# Reading a minibinder's interface with a response regulator

The starting design is an 82-residue minibinder that lays its first helix and first strand against a two-component system DNA-binding response regulator from Gammaproteobacteria.

Target sequence: MARGEFREDLYYRLNVVSLKIPALAERTEDIPLLANHLLRQAAERHKPFVRAFSTDAMKRLMTASWPGNVRQLVNVIEQCVALTSSPVISDALVEQALEGENTGAANLC

Starting design: SLMERRRLAFNEIMDHIIEFMLAVEDIWEENGEKGGMVVLKLKKDGEAEVTVHVKSPKVRRLLKREARRIKRIIREINKKYQ

The predicted pose of the binder on its target:
């Protein structure tokens, strides 16, 4: 960890956080906060070596339509962690996880 | 340190905020609500404000119960790490 101090963007979030439910796609500015938190949770449970989304992965998360809102976001991130062998989640993995959710979980068949 | 305590509090608060968001989505889905809005705002004094705008009185009651719950949890977490 670079400096051991509280990151300013997280502190600012604690003091001024506005979350609008249910339309996650209307609040794309919330996505980095939620996704990074969810990634940390999933990594701690399954693959502690996972540390971050790539810049392109985060862009892809922010541009998705999210018809399943936060529950879909949770599932997509869990799937990315389950599939990755790298500490940084790629945009390709995010795309793959989004396709699985959008096809109505075709793998259930 | 103070910064570490603030980070720990925020992480714990975020766990509960996500659970709150999932609970709101479940209530919406179970009751067919499509046009409502819930806004949660974290304030500097360690309190949360939750605004509920929905048409159904039943859904409004359920969401206000969840709002009271998350506000209490956030207050307790902030006291724990003060």
């Amino acid at each position: 960890m670079a400096r051991g101090e509280f990151r300013e963007d997280l502190y600012y979030r604690l003091n001024v956080v506005s979350l609008k439910i249910p339309a996650l796609a209307e609040r794309t500015e919330d996505i980095p906060l939620l996704a990074n938190h969810l990634l940390r949770q999933a990594a701690e449970r399954h693959k502690p070596f996972v540390r971050a989304f790539s810049t392109d992965a985060m862009k892809r998360l922010m541009t998705a339509s999210w018809p399943g809102n936060v529950r879909q976001l949770v599932n997509v991130i869990e799937q990315c962690v389950a599939l990755t062998s790298s500490p940084v989640i790629s945009d390709a993995l995010v795309e793959q996880a989004l396709e699985g959710e959008n096809t109505g979980a075709a793998n259930l068949c | 340190s103070l910064m570490e305590r603030r980070r720990l509090a925020f992480n714990e608060i975020m766990d509960h905020i996500i659970e709150f968001m999932l609970a709101v989505e479940d209530i919406w889905e179970e009751n067919g609500e499509k046009g409502g809005m819930v806004v949660l705002k974290l304030k500097k004094d360690g309190e949360a404000e939750v605004t509920v705008h929905v048409k159904s009185p039943k859904v409004r009651r359920l969401l206000k119960r969840e709002a009271r719950r998350i506000k209490r949890i956030i207050r307790e977490i902030n006291k724990k790490y003060q």

The binder's helix covers a hydrophobic surface that includes target I21, L33, L34, L38 and V70, with polar contacts along the rim. Its strand pairs, backbone to backbone, with target V17, L19 and I21. All structures and binding outcomes here come from computer models, not measurements. Each variant is built on the current lead, initially the starting design.

## N11→F

Binder N11, in the first helix, hydrogen-bonds to target R40. Where does a variant with phenylalanine here stand relative to the current lead?

Prediction: Level with it, so the lead stays. The ring rests against target H37 and R40, perhaps just repaying the lost hydrogen bond.

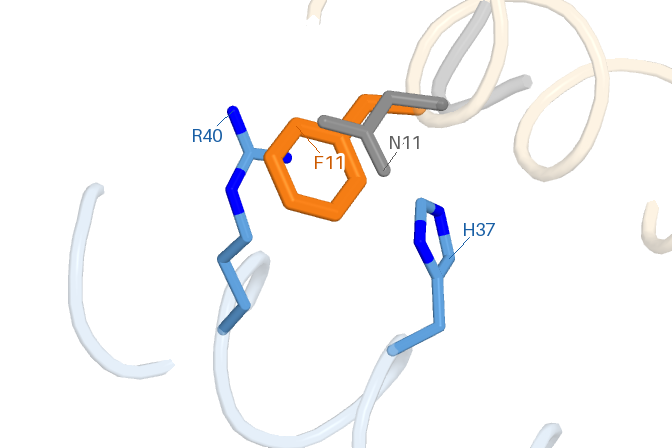
N11→F is shown beside target H37 and R40, with the old side chain gray, the new one orange and target residues blue. These views use one predicted model apiece and draw its polar contacts as dashes; some don't hold up in repeat predictions, and the text doesn't count them.

## R6→M

Binder R6, earlier in that helix, leans on target Y11. How does methionine stack up?

Prediction: Roughly level, and not adopted. M6 only grazes target D9, while binder M3 loses target F6 and binder E25 loses its hydrogen bond to the target R71 backbone. The arginine's contact seems dispensable.

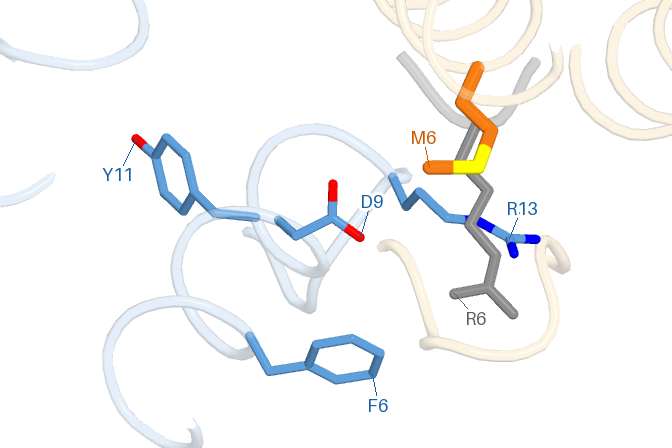
R6→M is shown with target F6, D9, Y11 and R13.

## R7→L

Neighboring binder R7 has no steady partner on the target. Is binding preserved, improved or reduced with leucine?

Prediction: Preserved, leaving the lead unchanged. Leucine finds no partner either, which probably explains the indifference.

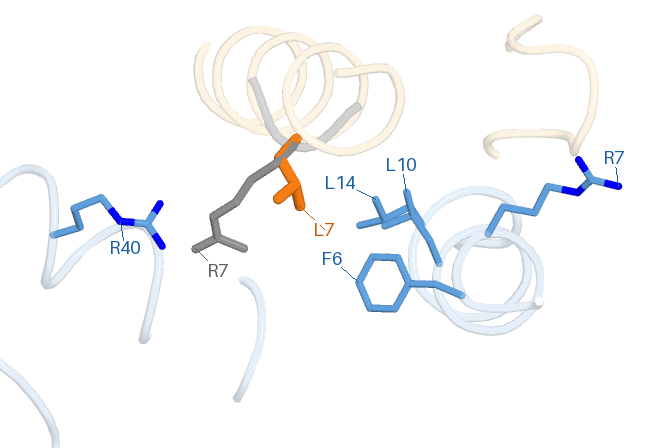
R7→L appears with target F6, R7, L10, L14 and R40.

## M14→R

Binder M14 reaches from the first helix to target L33 and H37. Does arginine help or harm?

Prediction: It harms binding greatly, and M14 stays. The variant cannot be placed reliably on the target, so its contacts are unknown. A plausible cause is the cost of burying a charge where methionine covers a leucine.

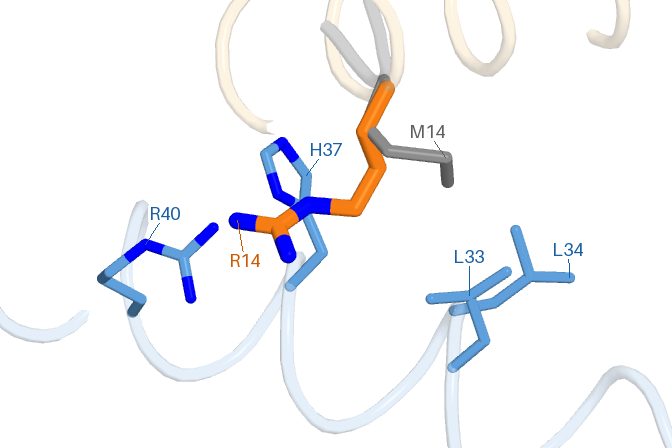
M14→R is laid onto the earlier design's pose, with target L33, L34, H37 and R40.

## M37→E

Binder M37, on the first strand, lies against target K20. Where does glutamate leave the design?

Prediction: Far ahead, and this variant becomes the current lead. E37 still lies along target K20 and adds a salt bridge to it, the likely source of the gain. Lysine offers both a hydrocarbon stem and a charged tip, and glutamate can use both.

Elsewhere, binder F10 gains target V17 and binder K41 gains target S18, while binder M3 and W28 lose target F6 and I21, respectively.

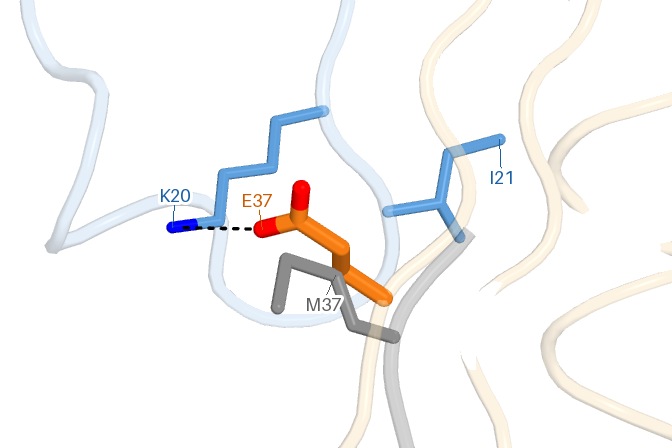
M37→E is drawn with target K20 and I21.

## M3→E/K41→R/P57→K/L63→V

Binder M3, in the first helix, now only brushes target E8, and binder K41, on the first strand, touches target S18. Binder P57 and L63, in the second helix, make no lasting target contact. How do these replacements together compare with the lead?

Prediction: Ahead of it, and all four are carried forward. R41 keeps target S18, K57 and V63 remain unengaged, and binder E25 gains target N69. E3 sits near the like charge of target D9, hardly an obvious advantage. The contacts do not clearly explain the gain, and no single replacement can claim it.

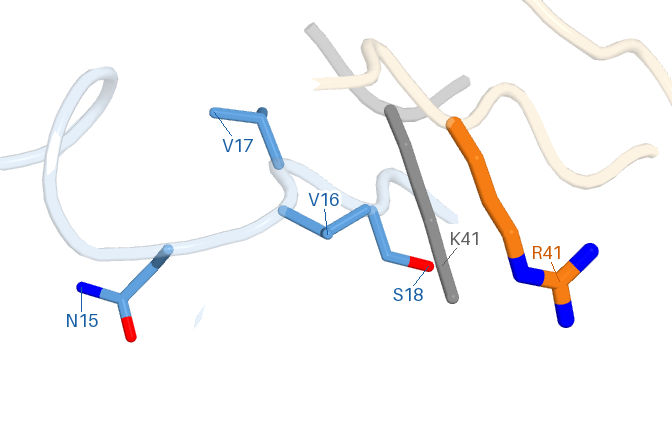
K41→R is shown with target N15, V16, V17 and S18.

## W28→F

Binder W28, late in the first helix, rests on target P22. Does phenylalanine preserve, improve or reduce binding?

Prediction: It preserves binding, and the lead keeps W28. F28 still meets target P22, although binder E25 loses target N69. Aromatic rings sit well against proline, and the smaller one appears adequate in this setting.

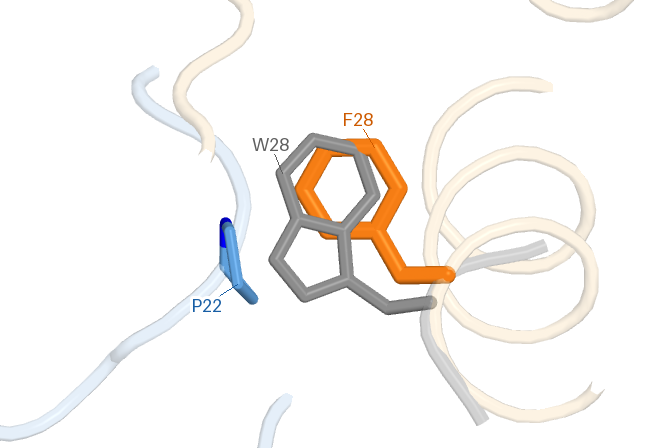
W28→F appears with target P22.

## L40→S

Binder L40, on the first strand, shares a backbone hydrogen bond with target L19. Is serine a help or a harm?

Prediction: A harm, so L40 stays. S40 bonds to the backbone of target S18 instead; binder I18 gains target L34, and binder E25 loses target N69. A small polar side chain may support the strand pairing less well, even though the bonds belong to the backbone.

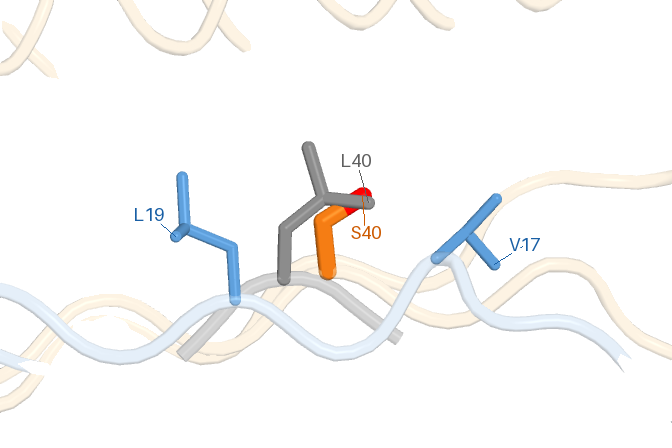
L40→S is drawn with target V17 and L19.

## W28→V

Return to binder W28 and its partner, target P22. Where does a valine variant stand?

Prediction: Far behind the lead, and it is dropped. V28 touches target I21 instead, and the binder shifts. Binder V38 gains a backbone hydrogen bond with target L19, but binder F20 and M21 lose target I21, and binder E25 loses target N69. Valine is probably too short to reach the proline as a ring does.

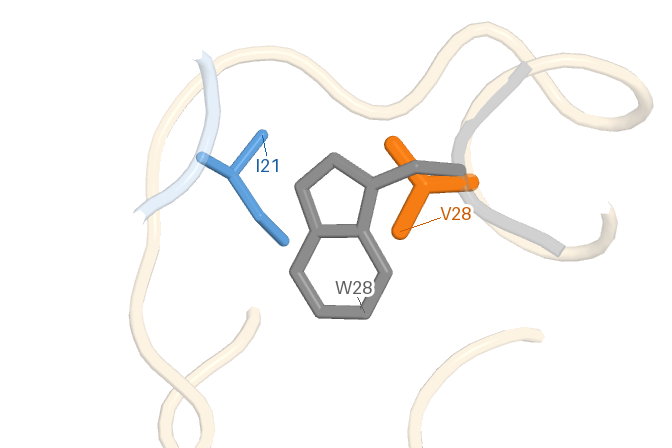
W28→V is shown with target I21, the old binder laid onto the new pose.

## L22→Y

Binder L22, in the first helix, nestles against target V70 and R71. How does tyrosine measure up?

Prediction: Far behind, so L22 stays. Y22 reaches the same partners, but binder I18, M21 and V38 lose their packing against target H37, L19 and I21, respectively. The bulkier ring may prop the surrounding interface apart.

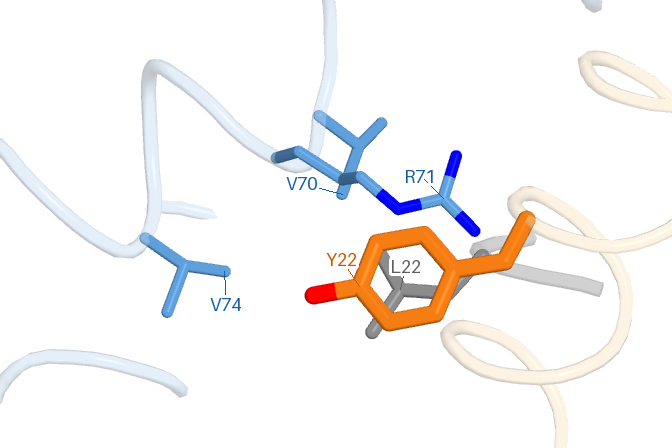
L22→Y appears with target V70, R71 and V74.

## F10→L/I18→T/V38→Y/R41→V

On the binder's helix, F10 touches target E8, Y12, V17 and L33, and I18 touches target H37 and L38. On its strand, V38 meets target I21 through packing and a backbone hydrogen bond, and R41 meets target S18. Is binding preserved, improved or reduced when all four change?

Prediction: Greatly reduced, and none is kept. The binder shifts, leaving only glancing contacts from L10 to target Y11, T18 to target H37 and L38, and V41 to target V17. Y38 touches target I21 without the backbone bond. Binder K44 gains target Y12, but binder F20 and V24 lose target I21, and binder W28 loses target P22. Disturbing helix and strand together probably unseats the binder, though the blame cannot be apportioned.

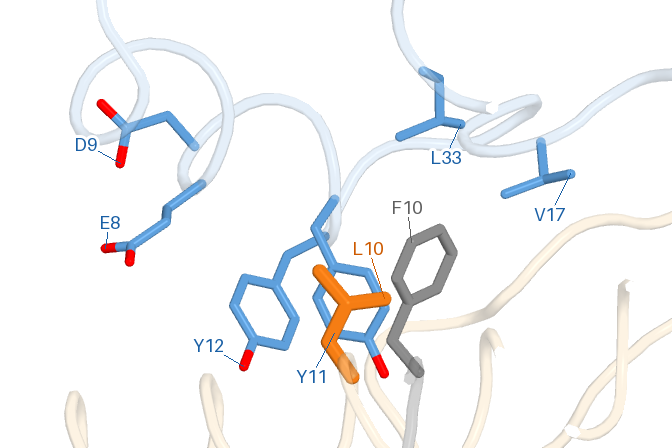
F10→L is drawn with target E8, D9, Y11, Y12, V17 and L33.

## N11→F, revisited

In the current lead, binder N11 still hydrogen-bonds to target R40. Does phenylalanine help or harm here?

Prediction: It helps, and this variant becomes the lead. F11 lies against target E8, D9 and R40. Binder D15 gains a backbone hydrogen bond to target H37, which binder I18 stops touching. The same replacement was neutral earlier, so the intervening changes may let the ring settle more usefully.

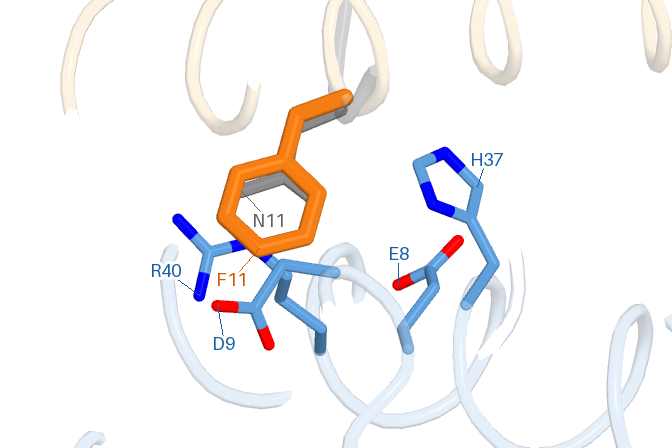
N11→F is shown with target E8, D9, H37 and R40.

## W28→F, revisited

With binder F11 in place, binder W28 still rests on target P22. Where does phenylalanine stand now?

Prediction: Behind the lead, so W28 stays. F28 keeps target P22, and the contacts do not explain why a previously neutral replacement now costs something.

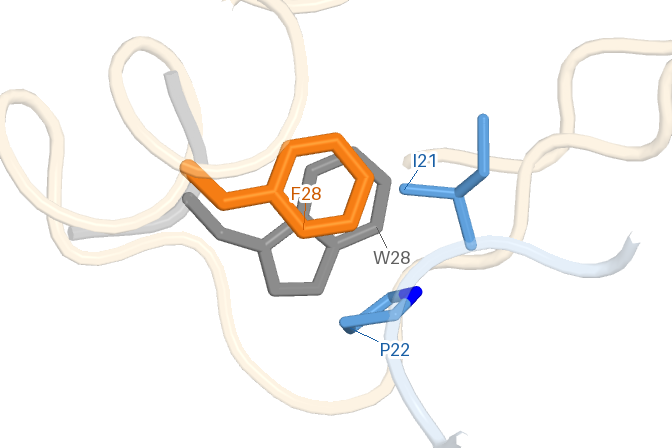
W28→F appears with target I21 and P22.

## K64→E

Binder K64, in the second helix, has no regular contact with the target. How does reversing its charge stack up?

Prediction: Roughly level, and not adopted. E64 is equally unengaged, presumably too distant for its charge to matter.

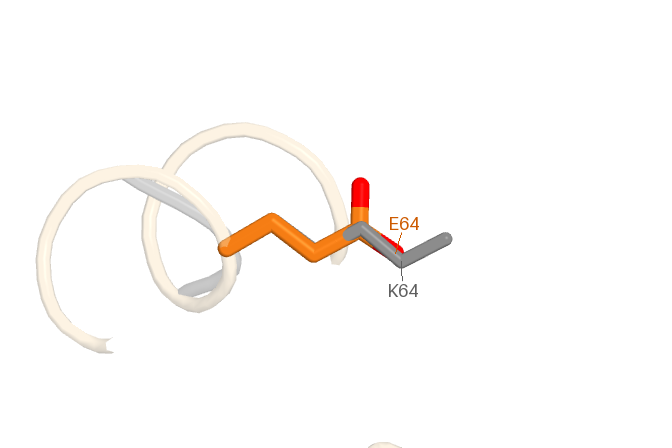
K64→E has no target residue close enough to draw.

## H53→R

Binder H53, on the second strand, also lacks a steady target partner. Does arginine preserve, improve or reduce binding?

Prediction: Binding is preserved, and the lead is unchanged. The longer side chain still finds no partner, so the position likely contributes little.

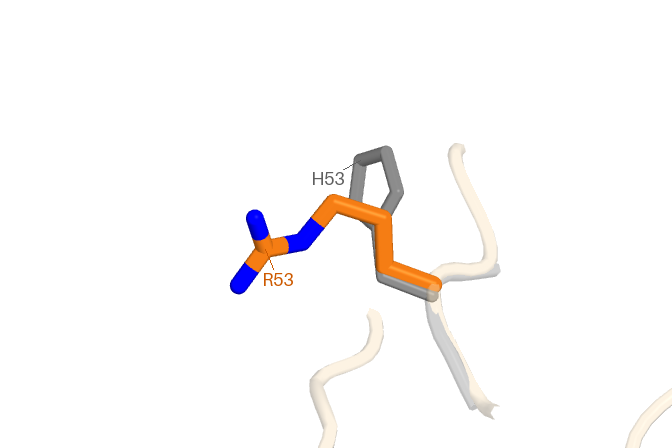
H53→R has no target residue near enough to show.

## D15→Y

Binder D15, in the first helix, hydrogen-bonds to target H37 and Q41, and also makes a backbone hydrogen bond to that histidine. Does tyrosine help or harm?

Prediction: It harms binding, so D15 stays. Y15 keeps the backbone bond and leans on target Q41, but both side-chain hydrogen bonds are gone, a likely reason for the setback.

Elsewhere, binder R6 approaches the like charge of target R13, and binder F11 trades target E8 and D9 for H37. Binder I18 gains target L34, while binder E25 loses target P22.

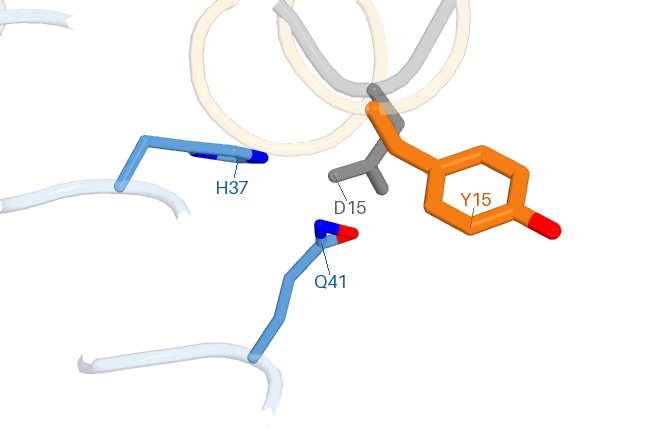
D15→Y is drawn with target H37 and Q41.

## M3→E/N11→F/M37→E/K41→R/P57→K/L63→V

These retained replacements make up the best design overall. It is predicted to bind far better than the start, with a confidently modelled interface in which binder E3 now forms a salt bridge with target R13.

Final design: SLEERRRLAFFEIMDHIIEFMLAVEDIWEENGEKGGEVVLRLKKDGEAEVTVHVKSKKVRRLVKREARRIKRIIREINKKYQ

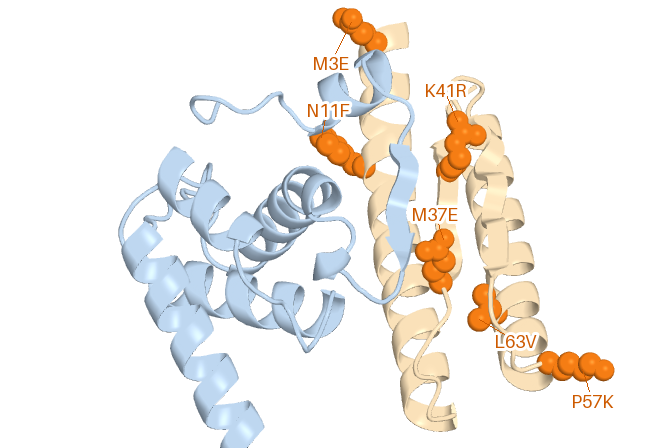
The whole final complex shows the target in pale blue, the binder in pale orange and the side chains that differ from the start as orange spheres.

## What does this target want from a binder?

The predictions favor a helix with a hydrophobic face, here binder F10, M14, I18, F20, M21, L22 and V24, beside a strand that pairs with the target's backbone through binder V38, L40 and L42. Around that core, they favor glutamate at binder position 37 to meet target K20, and a compact hydrogen-bonding residue at 15 for target H37 and Q41. They also favor an aromatic ring at binder position 28 against target P22, with tryptophan the safer choice, and phenylalanine at 11 once the other retained replacements are present.

On the binder, the predictions argue against arginine at 14, a bulky ring at 15 or 22, a short side chain at 28 and serine at 40, as well as the combined F10→L/I18→T/V38→Y/R41→V. The single replacements tried at binder positions 6, 7, 53 and 64 leave predicted binding about the same, so those sites appear to offer more freedom.